Review of a minibinder against an FMN reductase-like protein

A helix-borne tryptophan is the most distinctive residue of this site on an NADPH-dependent FMN reductase-like domain-containing protein from Chloroflexota. Around it lie aliphatic side chains and loops carrying prolines and charged residues. The binder has 66 residues and meets this surface with two helices. All structures and binding changes described here are computational predictions, not experimental observations.

Target sequence: MANQEIKIVGFAGSLRDSSVNRLLLRSAINLAPAHMLIEELYIHDVPLYNGDIEDQGPPQSVIAFKEAVASSDGLLIVSPEYNHGIPAVTKNLIDWASRRLSHPGNVLDGKPVSIMTIAGGASGLGTYVQPQIRQVLVYPGALVMPNGDIGISGGMTNFDETGHLKDDIAISKVKQNLLSFYEWIVRLNN

Starting binder: MDKERIREMWERISRLRRILRILRRLMRENSGSDNKDSAEIREMYEAVRARYRRVKRELRRMLRGQ

Predicted starting complex, target first:
Amino acid sequence: MANQEIKIVGFAGSLRDSSVNRLLLRSAINLAPAHMLIEELYIHDVPLYNGDIEDQGPPQSVIAFKEAVASSDGLLIVSPEYNHGIPAVTKNLIDWASRRLSHPGNVLDGKPVSIMTIAGGASGLGTYVQPQIRQVLVYPGALVMPNGDIGISGGMTNFDETGHLKDDIAISKVKQNLLSFYEWIVRLNN
Amino acid sequence: MDKERIREMWERISRLRRILRILRRLMRENSGSDNKDSAEIREMYEAVRARYRRVKRELRRMLRGQ
Repeated sequence: MANQEIKIVGFAGSLRDSSVNRLLLRSAINLAPAHMLIEELYIHDVPLYNGDIEDQGPPQSVIAFKEAVASSDGLLIVSPEYNHGIPAVTKNLIDWASRRLSHPGNVLDGKPVSIMTIAGGASGLGTYVQPQIRQVLVYPGALVMPNGDIGISGGMTNFDETGHLKDDIAISKVKQNLLSFYEWIVRLNN
Repeated sequence: MDKERIREMWERISRLRRILRILRRLMRENSGSDNKDSAEIREMYEAVRARYRRVKRELRRMLRGQ
């Protein structure tokens, strides 16, 4: 019984250099269980979805993003909640990922997904955005881990001066989400 | 004449069928428990089943169009 190595790709749904969501993603990379490797995706050059762009052939940034998702065993989405909804960056990446006619096709079809949210206030629990992200992922065929989404309040106060998670509750939530995600992926492969 | 597209559609159908088997098994394992896990698994099952049926219809149309 060999442990299965799981390769995850992830993105933070924010383009800010000082994004708390990017810090959480990087903390998840460090806290991943044995045999789970998480790689942060480069998303800065992915343009806003436009059918004219798709018709001319998707740019290399879109192709690279989609190929990384396609070759992974799972996708980790760390997203803020803006106006009780899905941020433009998060939605845009999902839209491109789902495009059936652009190479390499719909990379969400059958893809295991996990969701994390963080914000400064109590809304960081992601009460509104998490079910919305689930909805737009399930329709194109993603296999979103059931009952495992996590939300973290407190924003930057969760991190030390080096950008690592220091809050014991936040660390525990991230570890549990990633362990559950590992188990979800293994179940889906059997 | 699009043999590679038909092959890709067949592979997609096979993958969706496998996923449906897995989700059906998970629904069975959660039977008797009325929790969020059961509802979320059922919602995914229904979405995957609808997609599977659509892809099968599309393949059928492509085969008739030969």

Each variant is made from, and compared with, the best design so far, called the reference. Every change is in the binder.

Variant 1. The S31A variant shows essentially unchanged predicted binding. The binder's Ser31 sits in the loop between the helices, and neither it nor alanine keeps steady contact with the target, so the hydroxyl seems dispensable. The starting design remains the reference.

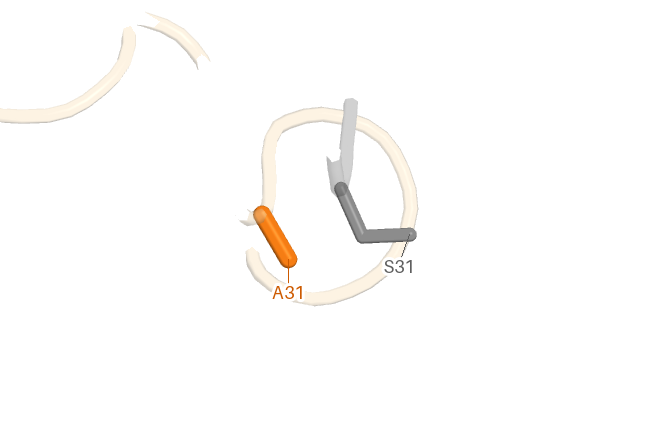
S31A, with no target residue near enough to draw; close-ups show the old side chain in gray, the new one in orange and target residues in blue. Throughout, dashed lines are the polar contacts of just the one model drawn; the text counts only contacts that most of the models share.

Variant 2. D37N, M44I and R51S, all on helix 2, leave a far weaker predicted binder, with no reliable bound structure. In the reference, Asp37 hydrogen-bonds to the target's Asn147, and Met44 lies against the target's Val138, Leu143, Val144 and Trp184. Arg51 bonds to the target backbone at Tyr139 and Pro140. Branched isoleucine may fit poorly and serine may fall short, but the effects cannot be separated. None is kept.

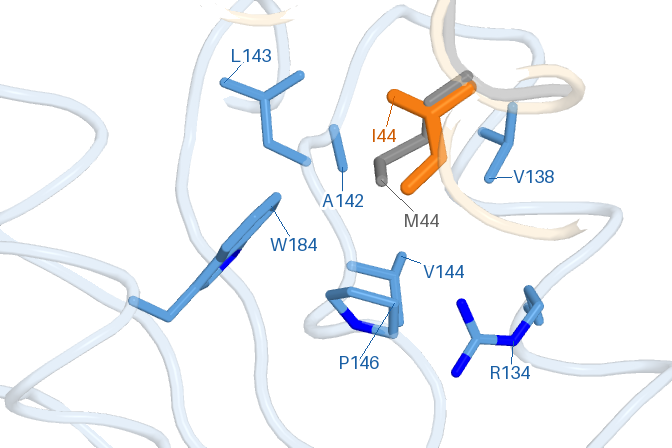
M44I laid onto the reference pose, near target residues including Val138, Leu143, Val144 and Trp184.

Variant 3. Applied to the reference, R25A is predicted to favor binding. Position 25, on helix 1, only grazes the target's Arg187 before and after. Removing a positive charge near that arginine may ease repulsion, and alanine suits a helix. The contacts themselves do not explain the gain, since the binder's Met44 actually loses touch with the target's Val138 and Val144. This becomes the reference.

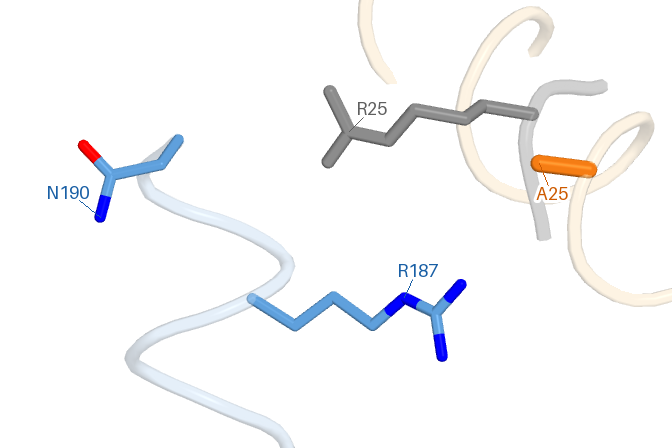
R25A beside the target's Arg187 and Asn190.

Variant 4. The variant with R18T, I22V and R51F shows much poorer predicted binding and cannot be placed with confidence. On helix 1, Arg18 hydrogen-bonds to the backbone of the target's Leu188, while Ile22 rests against that leucine and Arg187. Arg51 now adds a salt bridge with the target's Asp109 to its backbone bonds. Threonine and valine are shorter, and phenylalanine cannot supply those polar links; any could contribute. The reference stands.

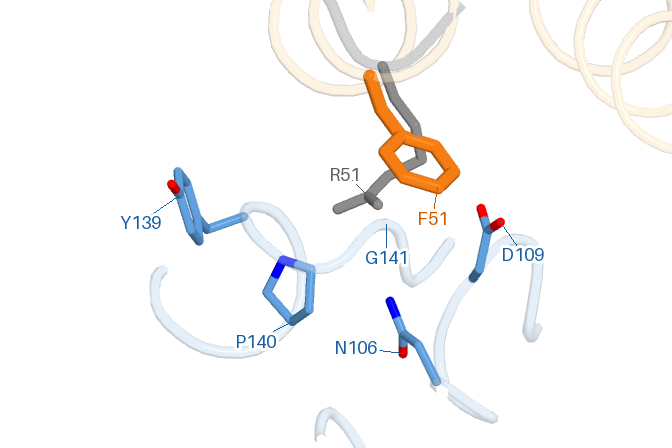
R51F overlaid on the reference pose, by the target's Asp109, Tyr139 and Pro140.

Variant 5. R18E alone leaves a far weaker predicted binder, without a dependable pose. Arginine can donate a hydrogen bond to the backbone carbonyl of the target's Leu188, whereas glutamate is shorter, negative and normally an acceptor. This suggests a need for a long, positive donor here, which threonine also fails to meet. Arg18 stays.

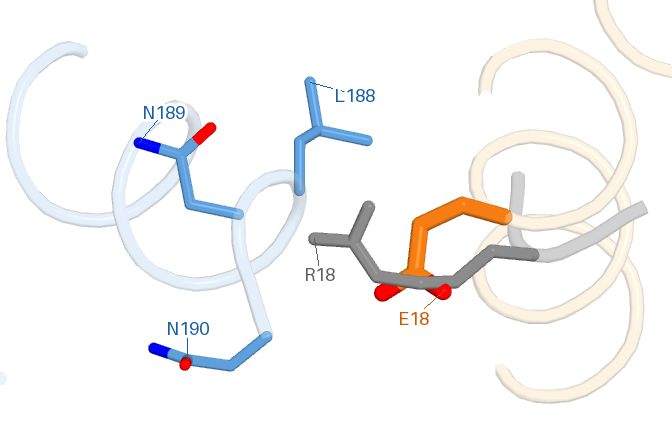
R18E placed on the reference pose, next to the target's Leu188, Asn189 and Asn190.

Variant 6. Together, E43D, R51Q and E58G disfavor binding in the model. Along helix 2, Asp43 settles against the target's Val138, which Glu43 only brushed, and position 58 stays clear of the target. Gln51 loses arginine's salt bridge and backbone bonds, and the binder's Glu40 loses a hydrogen bond to the backbone of the target's Asn147. These losses are plausible causes, though glycine may also loosen the helix. The changes are dropped.

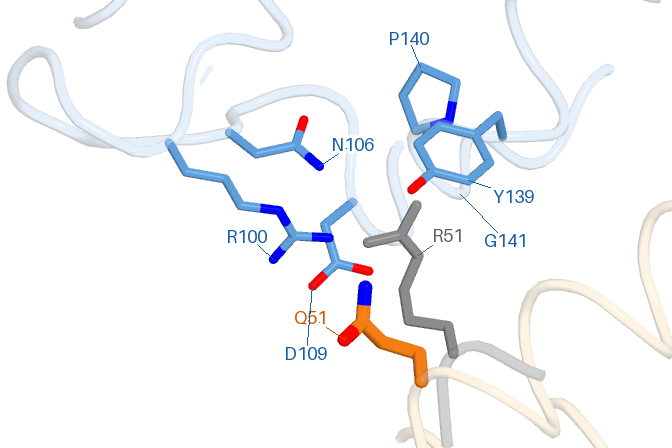
R51Q near the target's Arg100, Asp109, Tyr139 and Pro140.

Variant 7. The R21L variant shows much poorer predicted binding, and its placement is uncertain. Arg21, on helix 1, has only marginal contact with the target's Asn190, too little to explain so large a loss. Leucine may be ill suited to this polar edge. Arg21 is retained.

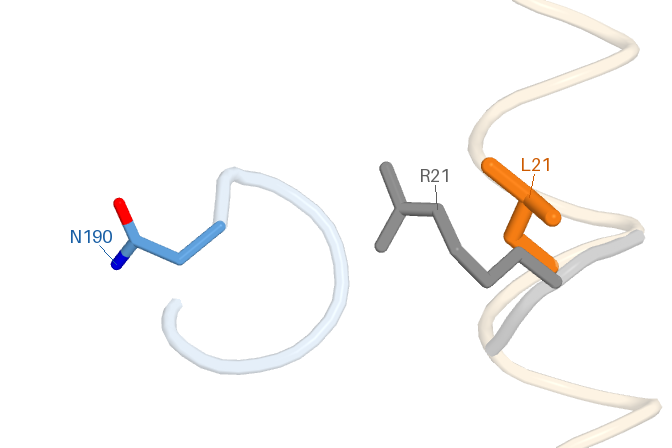
R21L superimposed on the reference pose, beside the target's Asn190.

Variant 8. R12M leaves a weaker predicted binder. Arg12, on helix 1, forms a salt bridge with the target's Asp109, which neutral methionine scarcely reaches. The binder's Arg51 also loses its hold on the target's Tyr139 and Pro140, although Met44 regains the target's Val144. A polar partner for Asp109 may help seat this end of the interface. The reference is unchanged.

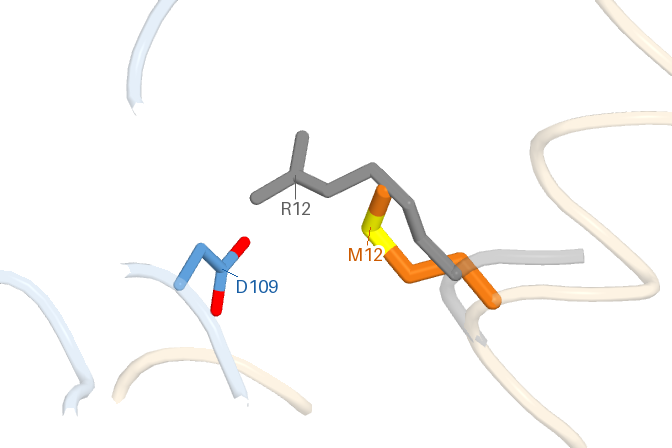
R12M and the target's Asp109.

Variant 9. Applied together, R18Y, M44D and R51H strongly disfavor predicted binding, and no convincing complex emerges. Both arginines that bond to the target backbone are replaced, and aspartate brings a charge to where Met44 meets the target's Leu143 and Trp184. Burying that charge would be costly, but its share of the loss is unknown. The set is discarded.

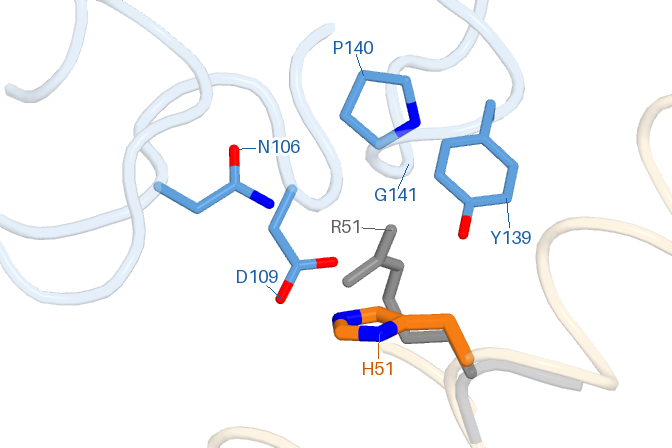
R51H laid onto the reference pose, near the target's Asp109, Tyr139 and Pro140.

Variant 10. The variant with I19M, D37S and M44F shows much poorer predicted binding, with no trustworthy pose. Ile19, on helix 1, shares the target's Leu143 with Met44, and Asp37 bonds to the target's Asn147. The replacements at 19 and 44 remain hydrophobic, so shape may matter too, with a rigid ring perhaps crowding the site. No change is isolated, and none is kept.

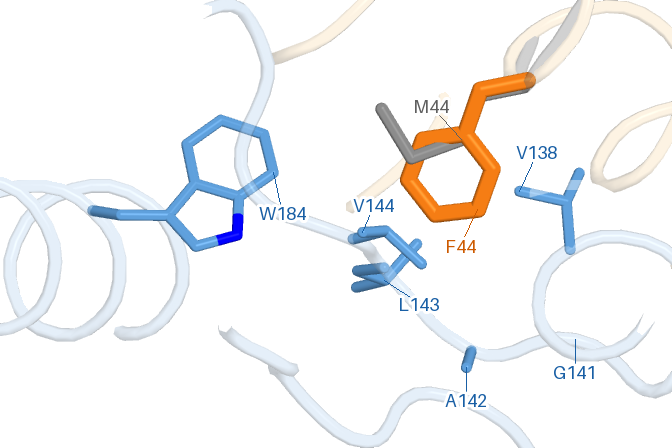
M44F overlaid on the reference pose, among target residues including Val138, Leu143 and Trp184.

Variant 11. R18V, L26A and E43M leave a far weaker predicted binder whose position is unresolved. Valine cannot make Arg18's hydrogen bond, and alanine removes most of Leu26, the helix 1 side chain covering the target's Trp184 and Arg187. Glu43 only skims the target's Gln135 and Val138, making it a less likely cause. The reference holds.

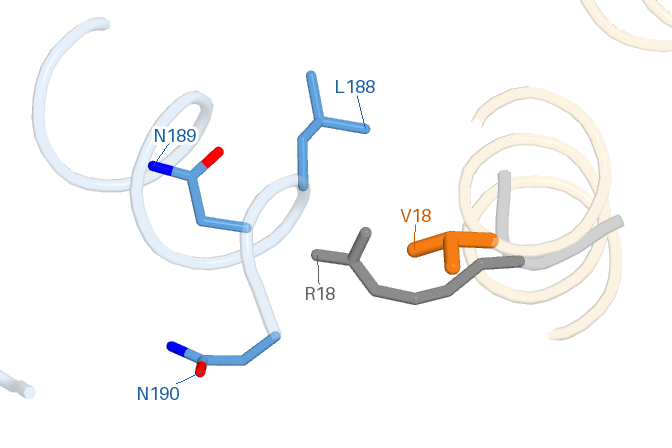
R18V placed on the reference pose, by the target's Leu188, Asn189 and Asn190.

Variant 12. Applied to the reference, D37A favors predicted binding. Alanine gives up the hydrogen bond to the target's Asn147 but still nestles against it. That bond may not repay the cost of stripping water from aspartate, and alanine is the better helix former. This is the new reference, carrying R25A and D37A.

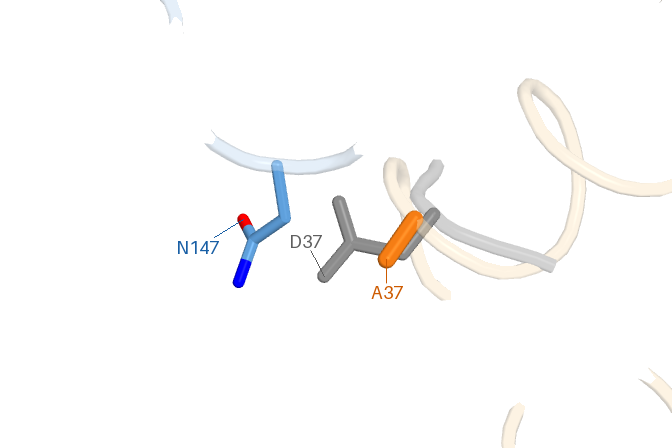
D37A against the target's Asn147.

Variant 13. The I41V variant shows about the same predicted binding. Both side chains contact the target's Pro146 from helix 2, so isoleucine's extra carbon appears to add little. The reference keeps Ile41.

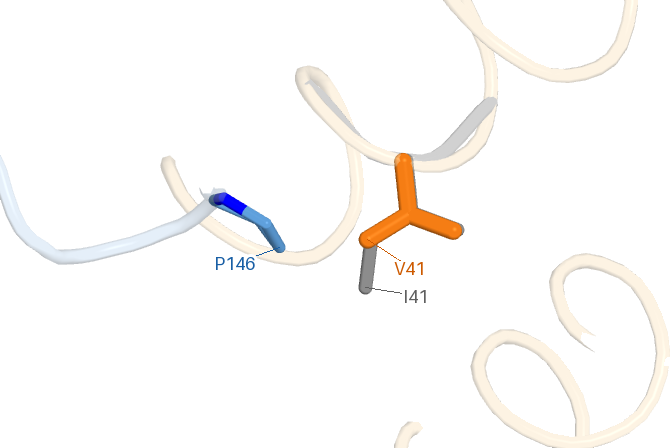
I41V beside the target's Pro146.

Variant 14. L16H, V48I and V55R leave a stronger predicted binder. On helix 1, Leu16 had no lasting target contact, but His16 hydrogen-bonds to the target's Asp109, while the binder's Arg12 loses its salt bridge there. On helix 2, Ile48 lies against the target's Gly141 and Leu143, extending valine's faint contact. Arg55 brings a like charge near the target's Arg100, a possible cost. The new bond and fuller packing may explain the gain, though neither is tested alone. All three changes enter the reference.

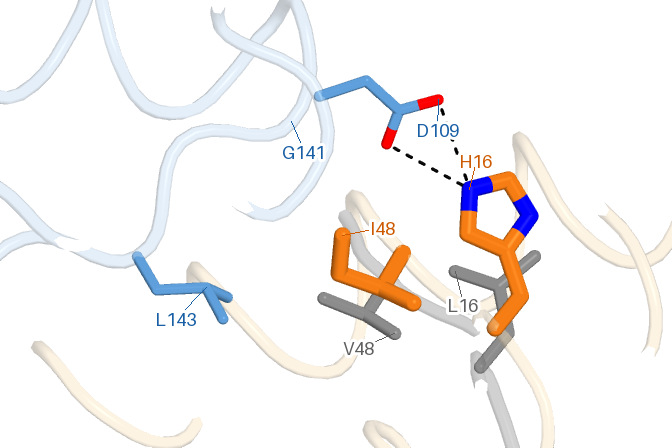
V48I and L16H with the target's Asp109, Gly141 and Leu143.

Variant 15. In combination, K36L, E40Y and I48L disfavor predicted binding. Leu36 loses lysine's slight contact with the target's Asn147. Tyr40 leans on the target's Arg134, Val138 and Val144, but forfeits glutamate's salt bridge to Arg134 and backbone bond to Asn147. Leu48 hardly reaches the target's Gly141 and leaves Leu143. The binder's Met44 also loses contact with both target valines, which it had regained, perhaps displaced by tyrosine. The new ring contacts seem not to offset these losses, and the reference stands.

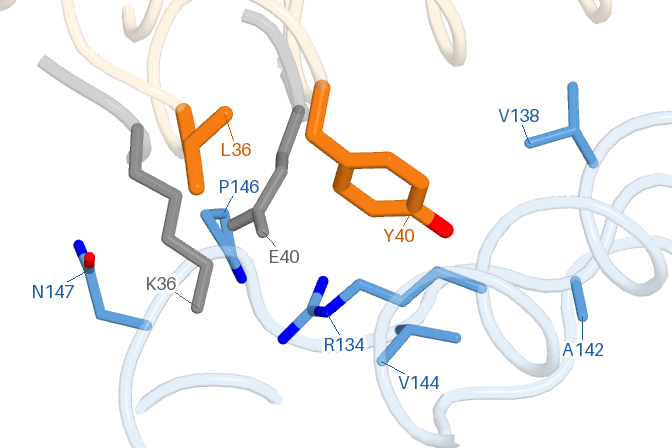
E40Y and K36L near target residues including Arg134, Val138, Val144 and Asn147.

Variant 16. The variant with R18L, E29Q and R55N shows much poorer predicted binding and no reliable pose. Leucine cannot bond to the backbone of the target's Leu188, and glutamine removes the charge with which Glu29, on helix 1, pairs with the target's Arg187. Any relief of repulsion between position 55 and the target's Arg100 appears insufficient. None is carried forward.

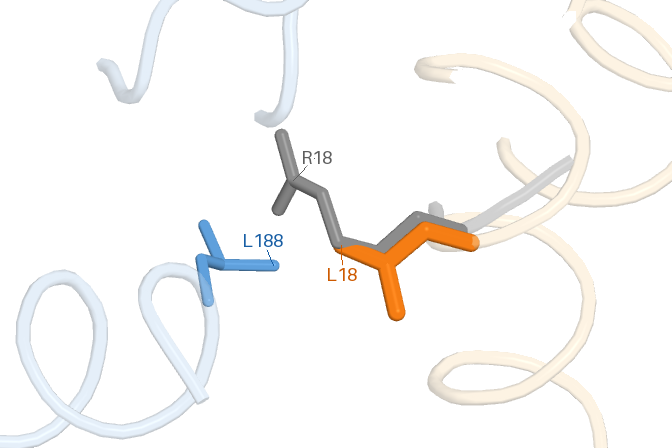
R18L superimposed on the reference pose, beside the target's Leu188.

Variant 17. H16Y, E29I and R51L leave a far weaker predicted binder that cannot be confidently positioned. Tyrosine alters the His16 link to the target's Asp109, while aliphatic side chains replace the salt bridge partners of the target's Arg187 and Asp109. Disrupting polar links at both ends of the site is a likely explanation. The changes are dropped.

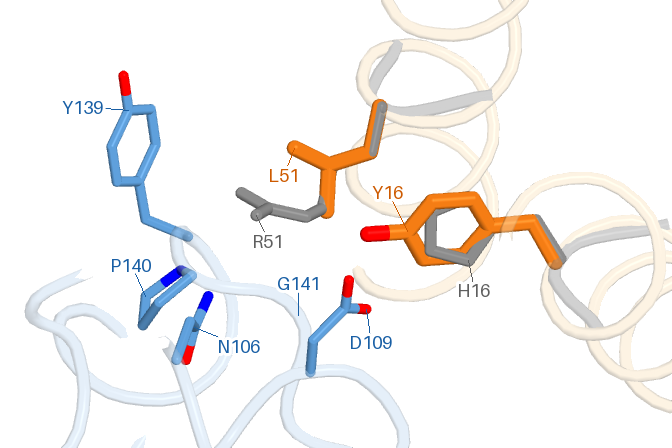
R51L and H16Y laid onto the reference pose, near the target's Asp109, Tyr139 and Pro140.

Variant 18. Applied to the reference, R51N is roughly binding-neutral in the model. Asparagine trades the salt bridge for a hydrogen bond to the target's Asp109 and keeps a bond to the backbone of Pro140, though not Tyr139. The binder's Arg15 shifts its backbone bond from the target's Asp109 to Gly110, and Arg54 approaches the target's like-charged Arg100. With His16 present, well-placed hydrogen bonds at 51 seem able to stand in for charge. The reference keeps Arg51.

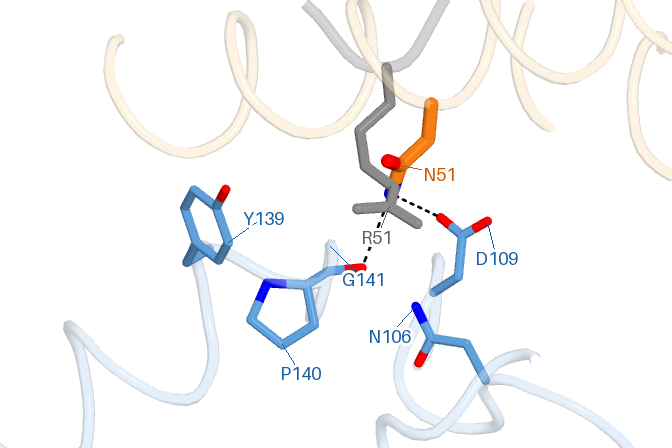
R51N near the target's Asn106, Asp109, Tyr139 and Pro140.

The best design is variant 14, carrying L16H, R25A, D37A, V48I and V55R. Its interface is modelled with confidence, and it is predicted to bind far better than the start.

Final binder: MDKERIREMWERISRHRRILRILRALMRENSGSDNKASAEIREMYEAIRARYRRRKRELRRMLRGQ

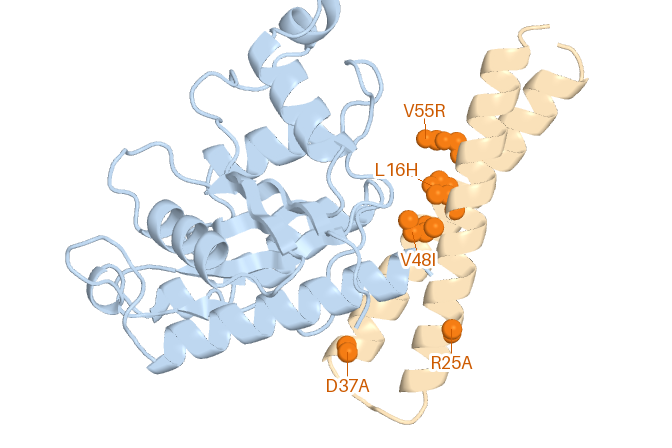
The final complex, with the target pale blue, the binder pale orange and side chains that differ from the start as orange spheres.

The predictions favor hydrophobic cover for the middle of this site. The binder's Ile19, Met44 and Ile48 gather around the target's Leu143, while Ile22 and Leu26 cover the target's Leu188 and Trp184. Isoleucine or valine serves at 41, against the target's Pro146. Methionine is the safest choice at 44, although its replacements appear only alongside other changes.

At the edges, the predictions favor well-placed polar partners: Arg18 for the backbone of the target's Leu188, and donors at 16 and 51 for its Asp109, with arginine or asparagine at 51 also reaching the Pro140 backbone. Glu29 and Glu40 complement the target's Arg187 and Arg134, though neither is tested alone. Alanine is preferred to the original charged residues at 25 and 37. The predictions argue against replacing Arg18, putting leucine at 21, introducing charge at 44, or trading the polar partners of Asp109 for hydrophobic side chains.